# A nanobody against a Pseudomonadota antibiotic biosynthesis monooxygenase

The binder covers a surface where helices meet a β-strand and the loop leading into it. This patch of the target, an antibiotic biosynthesis monooxygenase from Pseudomonadota, mixes hydrophobic side chains, aspartates and exposed backbone. All structures here are predicted, and effects on binding are computed from their interfaces rather than measured.

Target: MTHLIAIAATARAKANRSEELGAAFMALVAPSRAEPGSIVYELHRSTQDADLWMVYEVWASQEAFDAHLATAHLQAFLGRAPELVEGDIDIQPFVPLTRAP

Starting nanobody: EVQLVESGGGLVQAGGSLGLSCSASGLTVVISRNGWYRQAPGKQREFVARIRISNGTDYADTVKGRFTISRDNAKNTVYLQMNSLKPEDTAVYYCSSRPFNSDPYWGQGTLVTVSS

Co-folded model of the target and the binder:
């Protein structure tokens, strides 16, 4: 099935690690946008909390999102995440209702 | 359908080591909160280890330093390496996986018996 998948992925940096977390997220952007089926991949930083970061993603299909999860660039990020992220990463999936397939 | 299948249980001498695997289908372990729990005969199920989406890990005090949780995202599999095993570690070990904020899914368990 060819349903678009939207993802909101949110993480809070550990104390004094926000710039480093931001850099780790930034390193994902270009490789992720280059993946087949990547439609949107945008990094955000909260205006209310400088430690809070969010990536909004749209993928052409579940298969495209699953392939993203297996990429070397995502695995490299996850290898660094324990020292950068406070608590855990929050991932919420959505169906885009107003974006055409 | 979500399915978690534990393997690697068996009989081992005290002081020995054993590696458990939990193979997942119907969910993706790298974006799930994964854990191991155990239940000894006549006791309540207890927490052993967890690995968060961020790759951070937590361990029960009784196993800290002896057990290591990990995952292989390519194989969609979660592992529990158990070293320096004690008779008190004898239990059925269950893996759990919680995608997003759902209730956990559970495997059927694998028996570990540690003889003195």
């Amino acid at each position: 099935m060819t349903h678009l998948i939207a993802i909101a992925a949110t993480a809070r940096a550990k104390a004094n690690r926000s710039e480093e977390l931001g850099a780790a997220f930034m390193a994902l952007v270009a490789p992720s946008r280059a993946e087949p089926g990547s439609i949107v991949y945008e990094l955000h930083r909260s205006t209310q909390d400088a430690d809070l970061w969010m990536v909004y993603e749209v993928w052409a299909s579940q298969e495209a999102f699953d392939a993203h999860l297996a990429t070397a660039h995502l695995q490299a990020f996850l290898g660094r995440a324990p020292e950068l992220v406070e608590g855990d990463i929050d991932i919420q999936p959505f169906v885009p209702l107003t974006r055409a397939p | 359908e979500v399915q978690l299948v534990e393997s690697g249980g068996g009989l081992v001498q005290a002081g020995g080591s054993l590696g458990l695997s939990c193979s997942a289908s119907g969910l993706t372990v790298v974006i799930s909160r994964n854990g191991w729990y155990r239940q000894a005969p006549g006791k309540q199920r207890e927490f052993v280890a967890r690995i968060r989406i961020s790759n951070g890990t937590d361990y029960a005090d009784t196993v800290k330093g002896r057990f290591t949780i990990s995952r292989d995202n390519a194989k969609n599999t979660v592992y529990l390496q158990m070293n320096s095993l004690k008779p008190e570690d004898t239990a059925v070990y269950y893996c759990s996986s919680r995608p997003f904020n759902s209730d956990p899914y559970w495997g059927q368990g694998t028996l570990v018996t540690v003889s003195s």

Numbering is sequential along each chain and follows no antibody scheme. Each variant is built on the best design so far, the current lead, and compared with it.

## CDR3 and the target strand

The binder bearing N101→D is predicted to stick to the target about as well as the starting design, which stays the lead. N101 only brushes target D90 and Q92. Aspartate brings a negative charge close to target D90, but any repulsion appears to cost little at this loose contact.

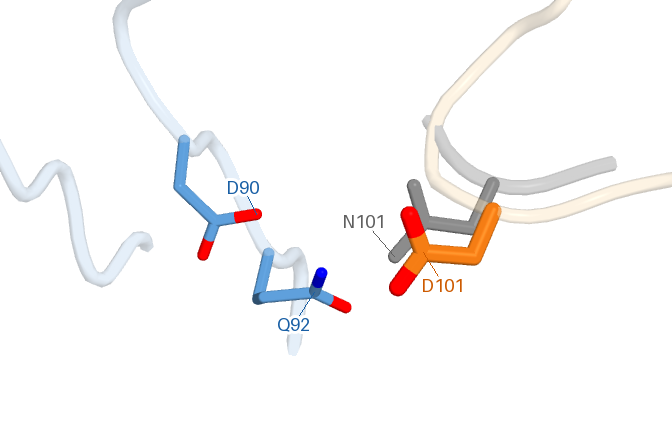
N101→D beside target D90 and Q92, with the old side chain gray, the new one orange and target residues blue. Dashes in these pictures mark polar contacts in a single prediction; the description keeps to bonds found in a majority of the models.

Given F100→Y, the model expects improved binding, and this variant becomes the current lead. Both rings rest on target I91 and P93, a nonpolar surface suited to an aromatic side chain. The added hydroxyl has no evident partner, so the contacts do not explain the gain.

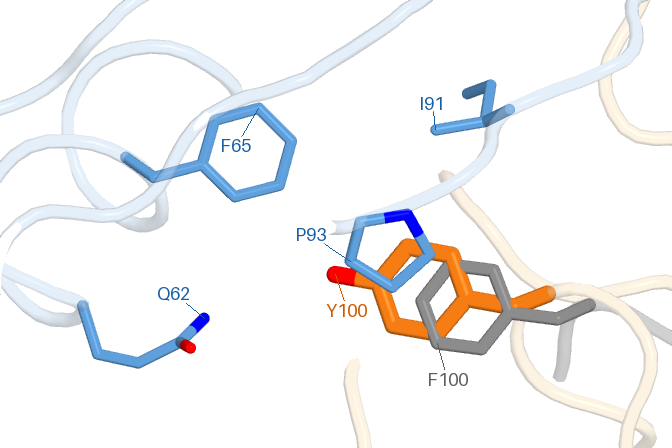
F100→Y with target Q62, F65, I91 and P93.

## CDR1 from helix to loop

With V30→W, predicted binding worsens sharply. Valine lies against target L69. Tryptophan keeps that contact, reaches target A70 and hydrogen-bonds to the backbone of target L69. Despite these additions, the large indole may be hard to accommodate against the helix.

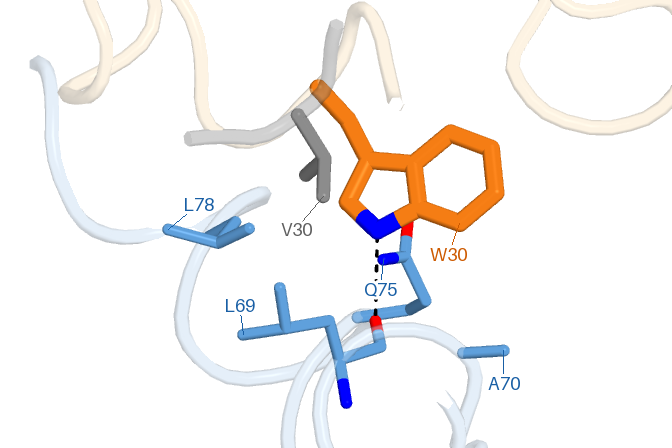
V30→W with target L69, A70, Q75 and L78.

Bearing R33→D, the binder is predicted to bind far less strongly. Arginine forms a salt bridge with target D88 and a hydrogen bond to the backbone of target I89. Aspartate makes no lasting contact, probably because it is short and shares the charge of target D88.

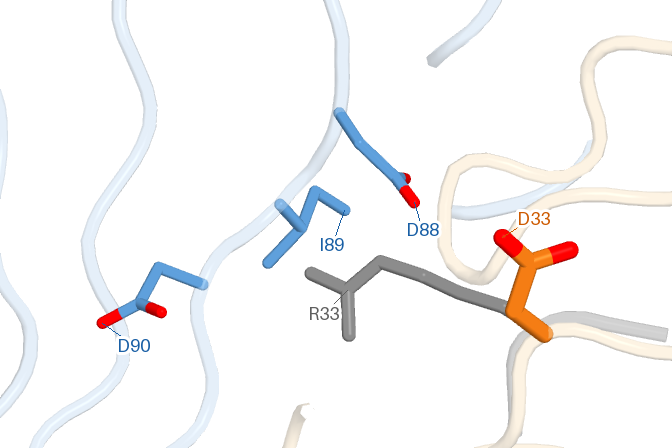
R33→D with target D88, I89 and D90.

## CDR2 between helix and loop

For G56→D, the computed verdict is detrimental. Both residues merely graze target P82, but the variant loses R33's hydrogen bond to the target I89 backbone and S54's contact with target V85. Glycine may permit a loop shape that a side chain disturbs.

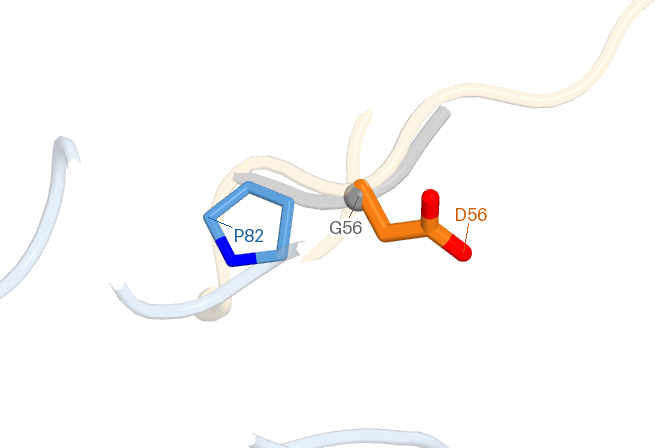
G56→D with target P82.

Next comes I53→F, and predicted binding falls steeply. Phenylalanine keeps isoleucine's backbone hydrogen bond to target D88 and its contact with target I89, and adds target I91. However, R33 loses its bond to the target I89 backbone and S54 leaves target V85, suggesting that the ring displaces its neighbours.

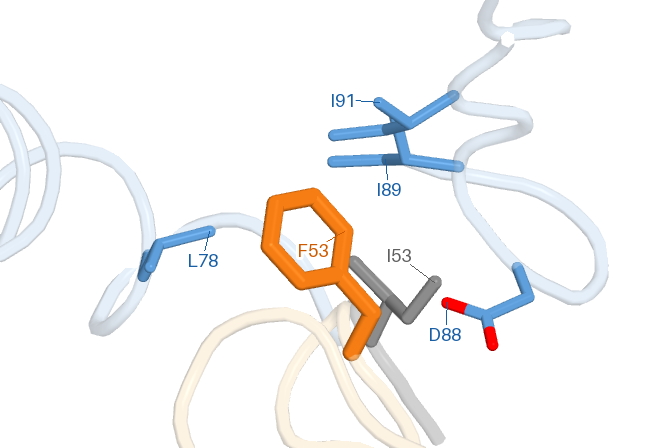
I53→F with target L78, D88, I89 and I91.

The binder bearing N55→F is predicted to stick far worse than the current lead. Asparagine hydrogen-bonds to the backbone of target L78 and nestles against target L78 and P82. Phenylalanine's side chain cannot make that bond, a plausible cause, though the variant's placement is too uncertain to describe new contacts.

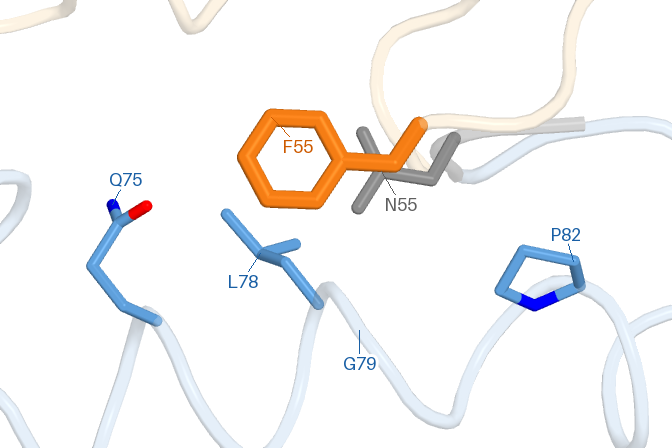
N55→F with target Q75, L78, G79 and P82.

## Along the target strand and loop

Given N101→I, the model expects diminished binding. Asparagine skims target D90, I91 and Q92, whereas isoleucine settles against target Q92, and R33's bond to the target I89 backbone disappears. Since aspartate is tolerated, this position may prefer a small polar residue to a branched hydrophobic one.

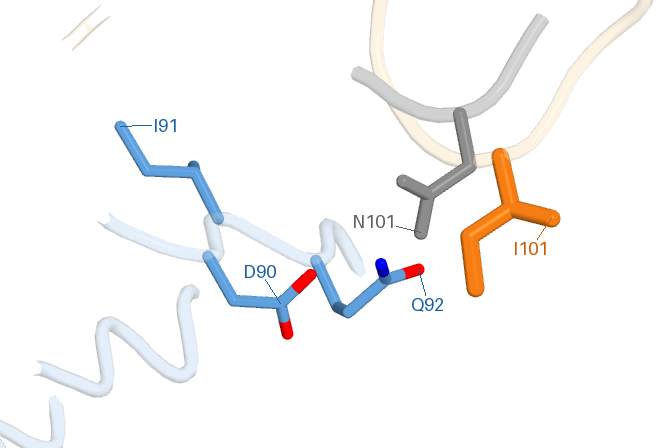
N101→I with target D90, I91 and Q92.

With I53→A, predicted binding roughly holds, and the current lead keeps isoleucine. Alanine retains the backbone hydrogen bond to target D88 but gives up packing against target I89. Also lost are R33's bond to target I89, S54's contact with target V85 and framework N73's hydrogen bond to target Q75. The backbone therefore seems to matter most here, and the R33 and S54 losses cannot alone explain the earlier setbacks.

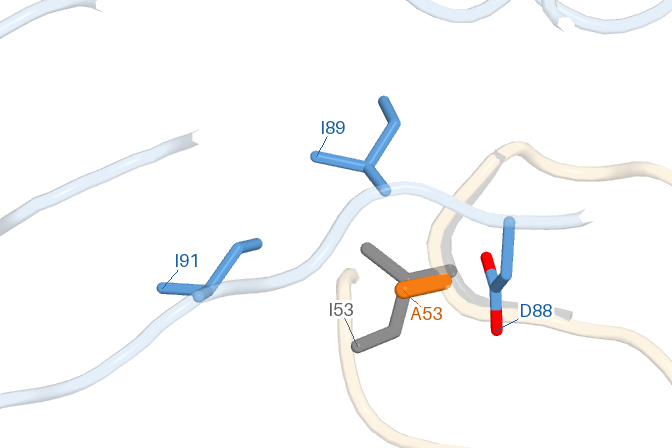
I53→A with target D88, I89 and I91.

Bearing S54→I, the binder is expected to bind much less strongly. Serine hydrogen-bonds to target D88 and the target G87 backbone. Isoleucine keeps only its own backbone's bond to target D88, while adding contacts with target A81 and P82. Neighbouring N55 loses its hold on target L78 and P82, so the extra bulk appears to disrupt a closely fitted polar network.

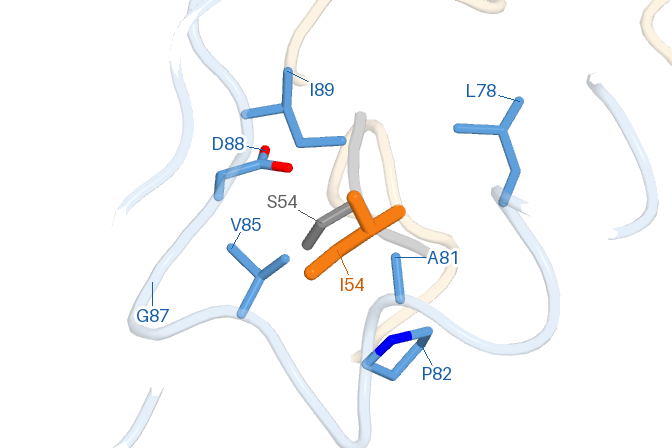
S54→I with target L78, A81, P82, V85, G87, D88 and I89.

## The helix face and neighbouring strand

For I31→H, the computed verdict is strongly detrimental. Isoleucine bridges target L69 on the helix and target I91 on the strand, while histidine touches only the former. S54 also loses contacts with target V85 and G87, and N73 its hydrogen bond to target Q75. A polar ring probably suits this hydrophobic junction poorly.

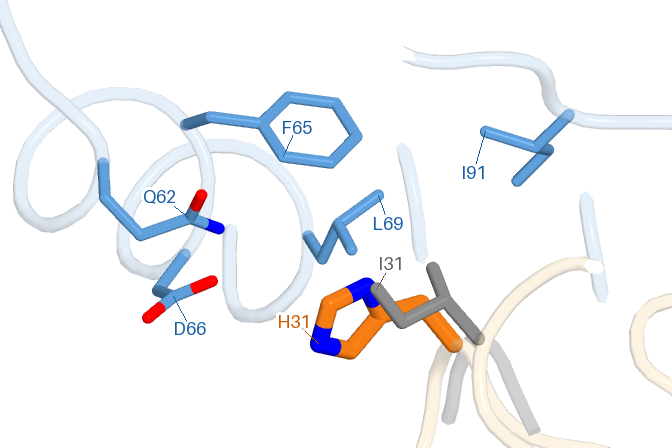
I31→H with target Q62, F65, D66, L69 and I91.

Turning to I53→L, we find predicted binding far worse. Leucine preserves the backbone bond to target D88 and the contact with target I89, and now also presses on target D88. R33 loses its bond to target I89, and N55 its packing against target L78. Alongside phenylalanine and alanine, this suggests that the site tolerates trimming but not bulk farther from the backbone.

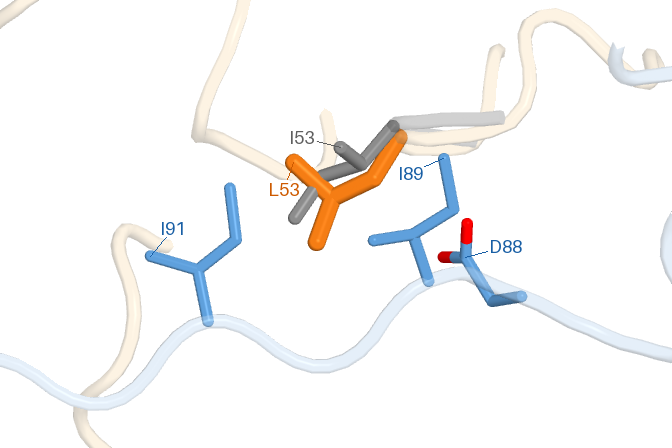
I53→L with target D88, I89 and I91.

The binder bearing T28→N is predicted to stick better, and it becomes the current lead, carrying T28→N/F100→Y. Threonine and asparagine both lie against target L69. No new interaction appears, so the reason for the gain is unclear.

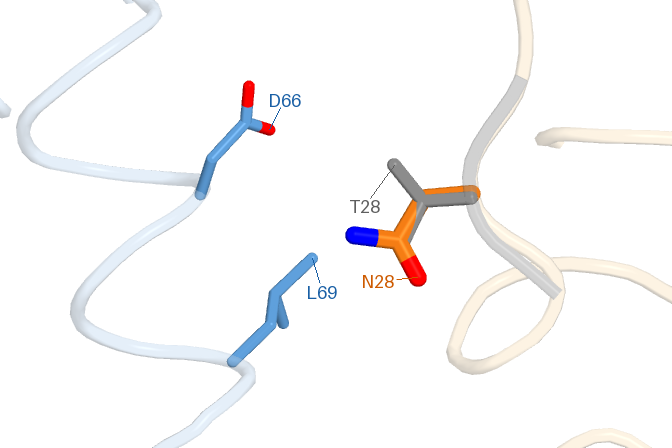
T28→N with target D66 and L69.

## In and around the site at target D88

Given S54→I on this new lead, the model again expects greatly diminished binding. Serine's side-chain hydrogen bond to target D88 disappears, and isoleucine reaches target A81 and P82 while N55 loses target P82. In both backgrounds, added hydrophobic contact seems a poor exchange for the small hydroxyl.

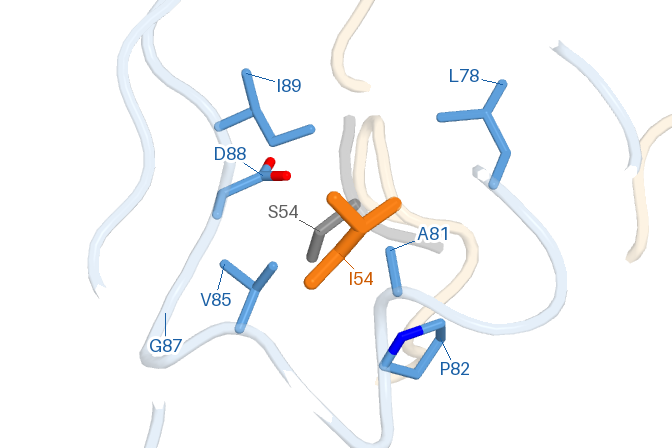
S54→I with target residues including A81, P82, V85 and D88.

With R33→D on the same lead, predicted binding again worsens sharply. The mutation removes the arginine that pairs with target D88 and bonds to the target I89 backbone, and this time no reliable arrangement of the complex emerges. Charge reversal remains the likely cause.

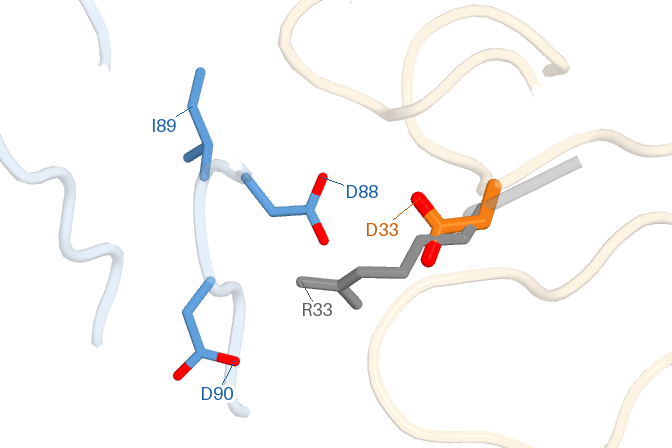
R33→D beside target D88, I89 and D90.

Bearing V29→I, the binder is predicted to bind more strongly, and the mutation joins the current lead. Neither residue makes a persistent contact with the target. The extra carbon might help shape CDR1 from within, but the contacts offer no explanation.

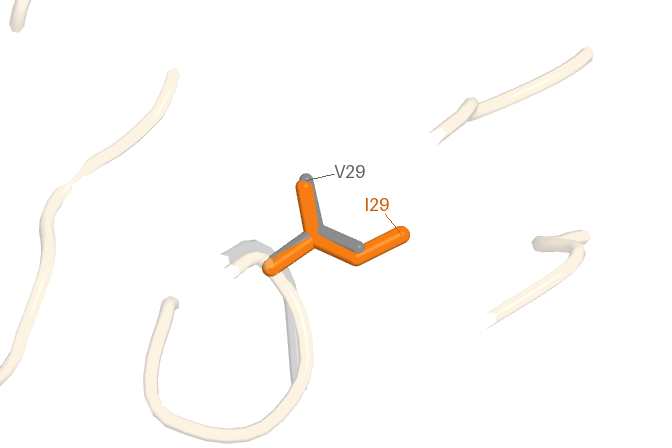
V29→I, with no target residue near enough to be drawn.

For R33→H, the computed verdict is detrimental. Histidine touches and hydrogen-bonds to target D88, but arginine's salt bridge is gone. I53 gains contact with target I89 and S54 with target D88, while R52 loses packing against target G87. The penalty is milder than with aspartate, consistent with a preference for positive over neutral, and neutral over negative.

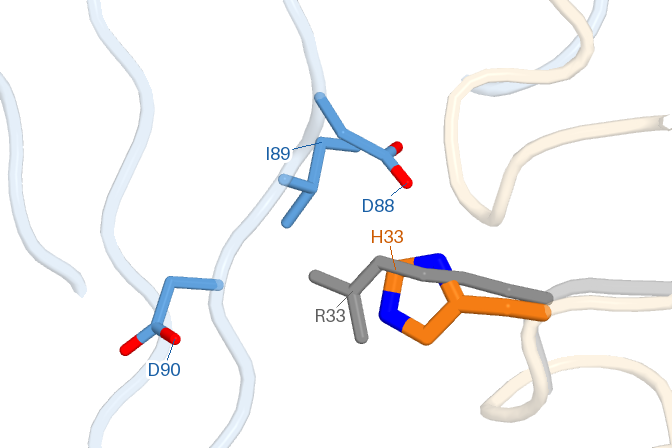
R33→H with target D88, I89 and D90.

Consider G56→Y: predicted binding worsens. Tyrosine, like glycine, scarcely reaches target P82. S54 gains packing against target D88 but leaves target V85, and R52 no longer rests on target G87. That both aspartate and tyrosine do worse suggests that the loop benefits from glycine's size or flexibility.

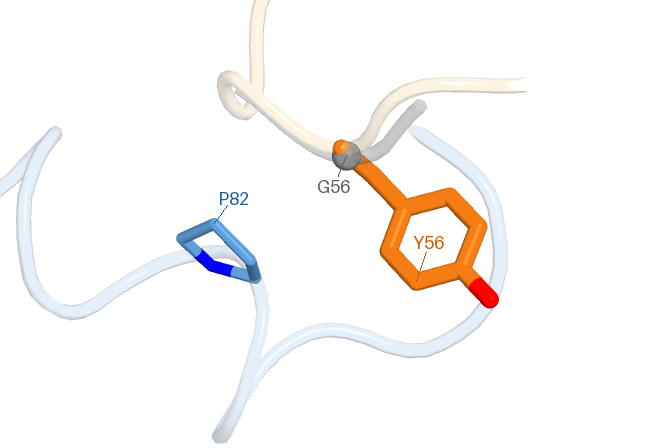
G56→Y with target P82.

## The whole interface

The best design overall carries T28→N/V29→I/F100→Y. It is predicted to bind far better than the starting nanobody, and its interface is modelled with confidence.

Final nanobody: EVQLVESGGGLVQAGGSLGLSCSASGLNIVISRNGWYRQAPGKQREFVARIRISNGTDYADTVKGRFTISRDNAKNTVYLQMNSLKPEDTAVYYCSSRPYNSDPYWGQGTLVTVSS

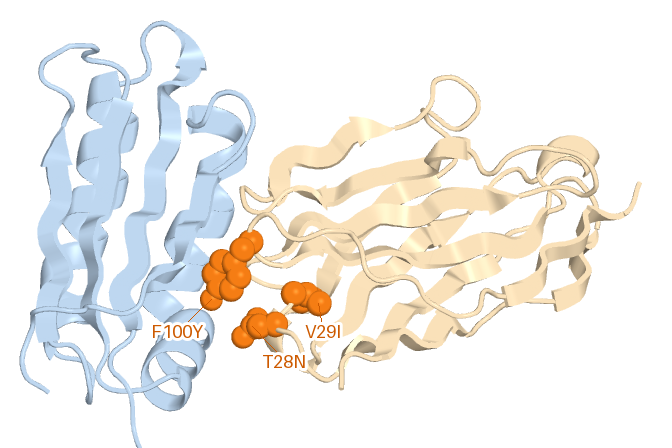
The final complex, with the target pale blue, the binder pale orange and the side chains of T28→N/V29→I/F100→Y as orange spheres.

The predictions favor a binder that surrounds target D88 with polar partners: a positive R33, a small hydroxyl-bearing S54, and the backbone at positions 53 and 54. Nearby, R52 and N55 hydrogen-bond to the target backbone at G87 and L78 respectively, and glycine is preferred at binder position 56.

On the hydrophobic side, they favor compact V30 against target L69, aliphatic I31 among target F65, L69 and I91, and tyrosine at binder position 100 over target I91 and P93. Binder position 101 suits a small polar residue, and its asparagine hydrogen-bonds to target D90 in the final model. The binder's N28 and I29 are also favored, for reasons the contacts leave open.

The predictions argue against removing or reversing the binder's charge at 33, placing histidine at 31, substituting leucine or phenylalanine at 53, adding a side chain at 56, and putting bulky hydrophobic residues at 30, 54, 55 or 101, even where they touch more of the target.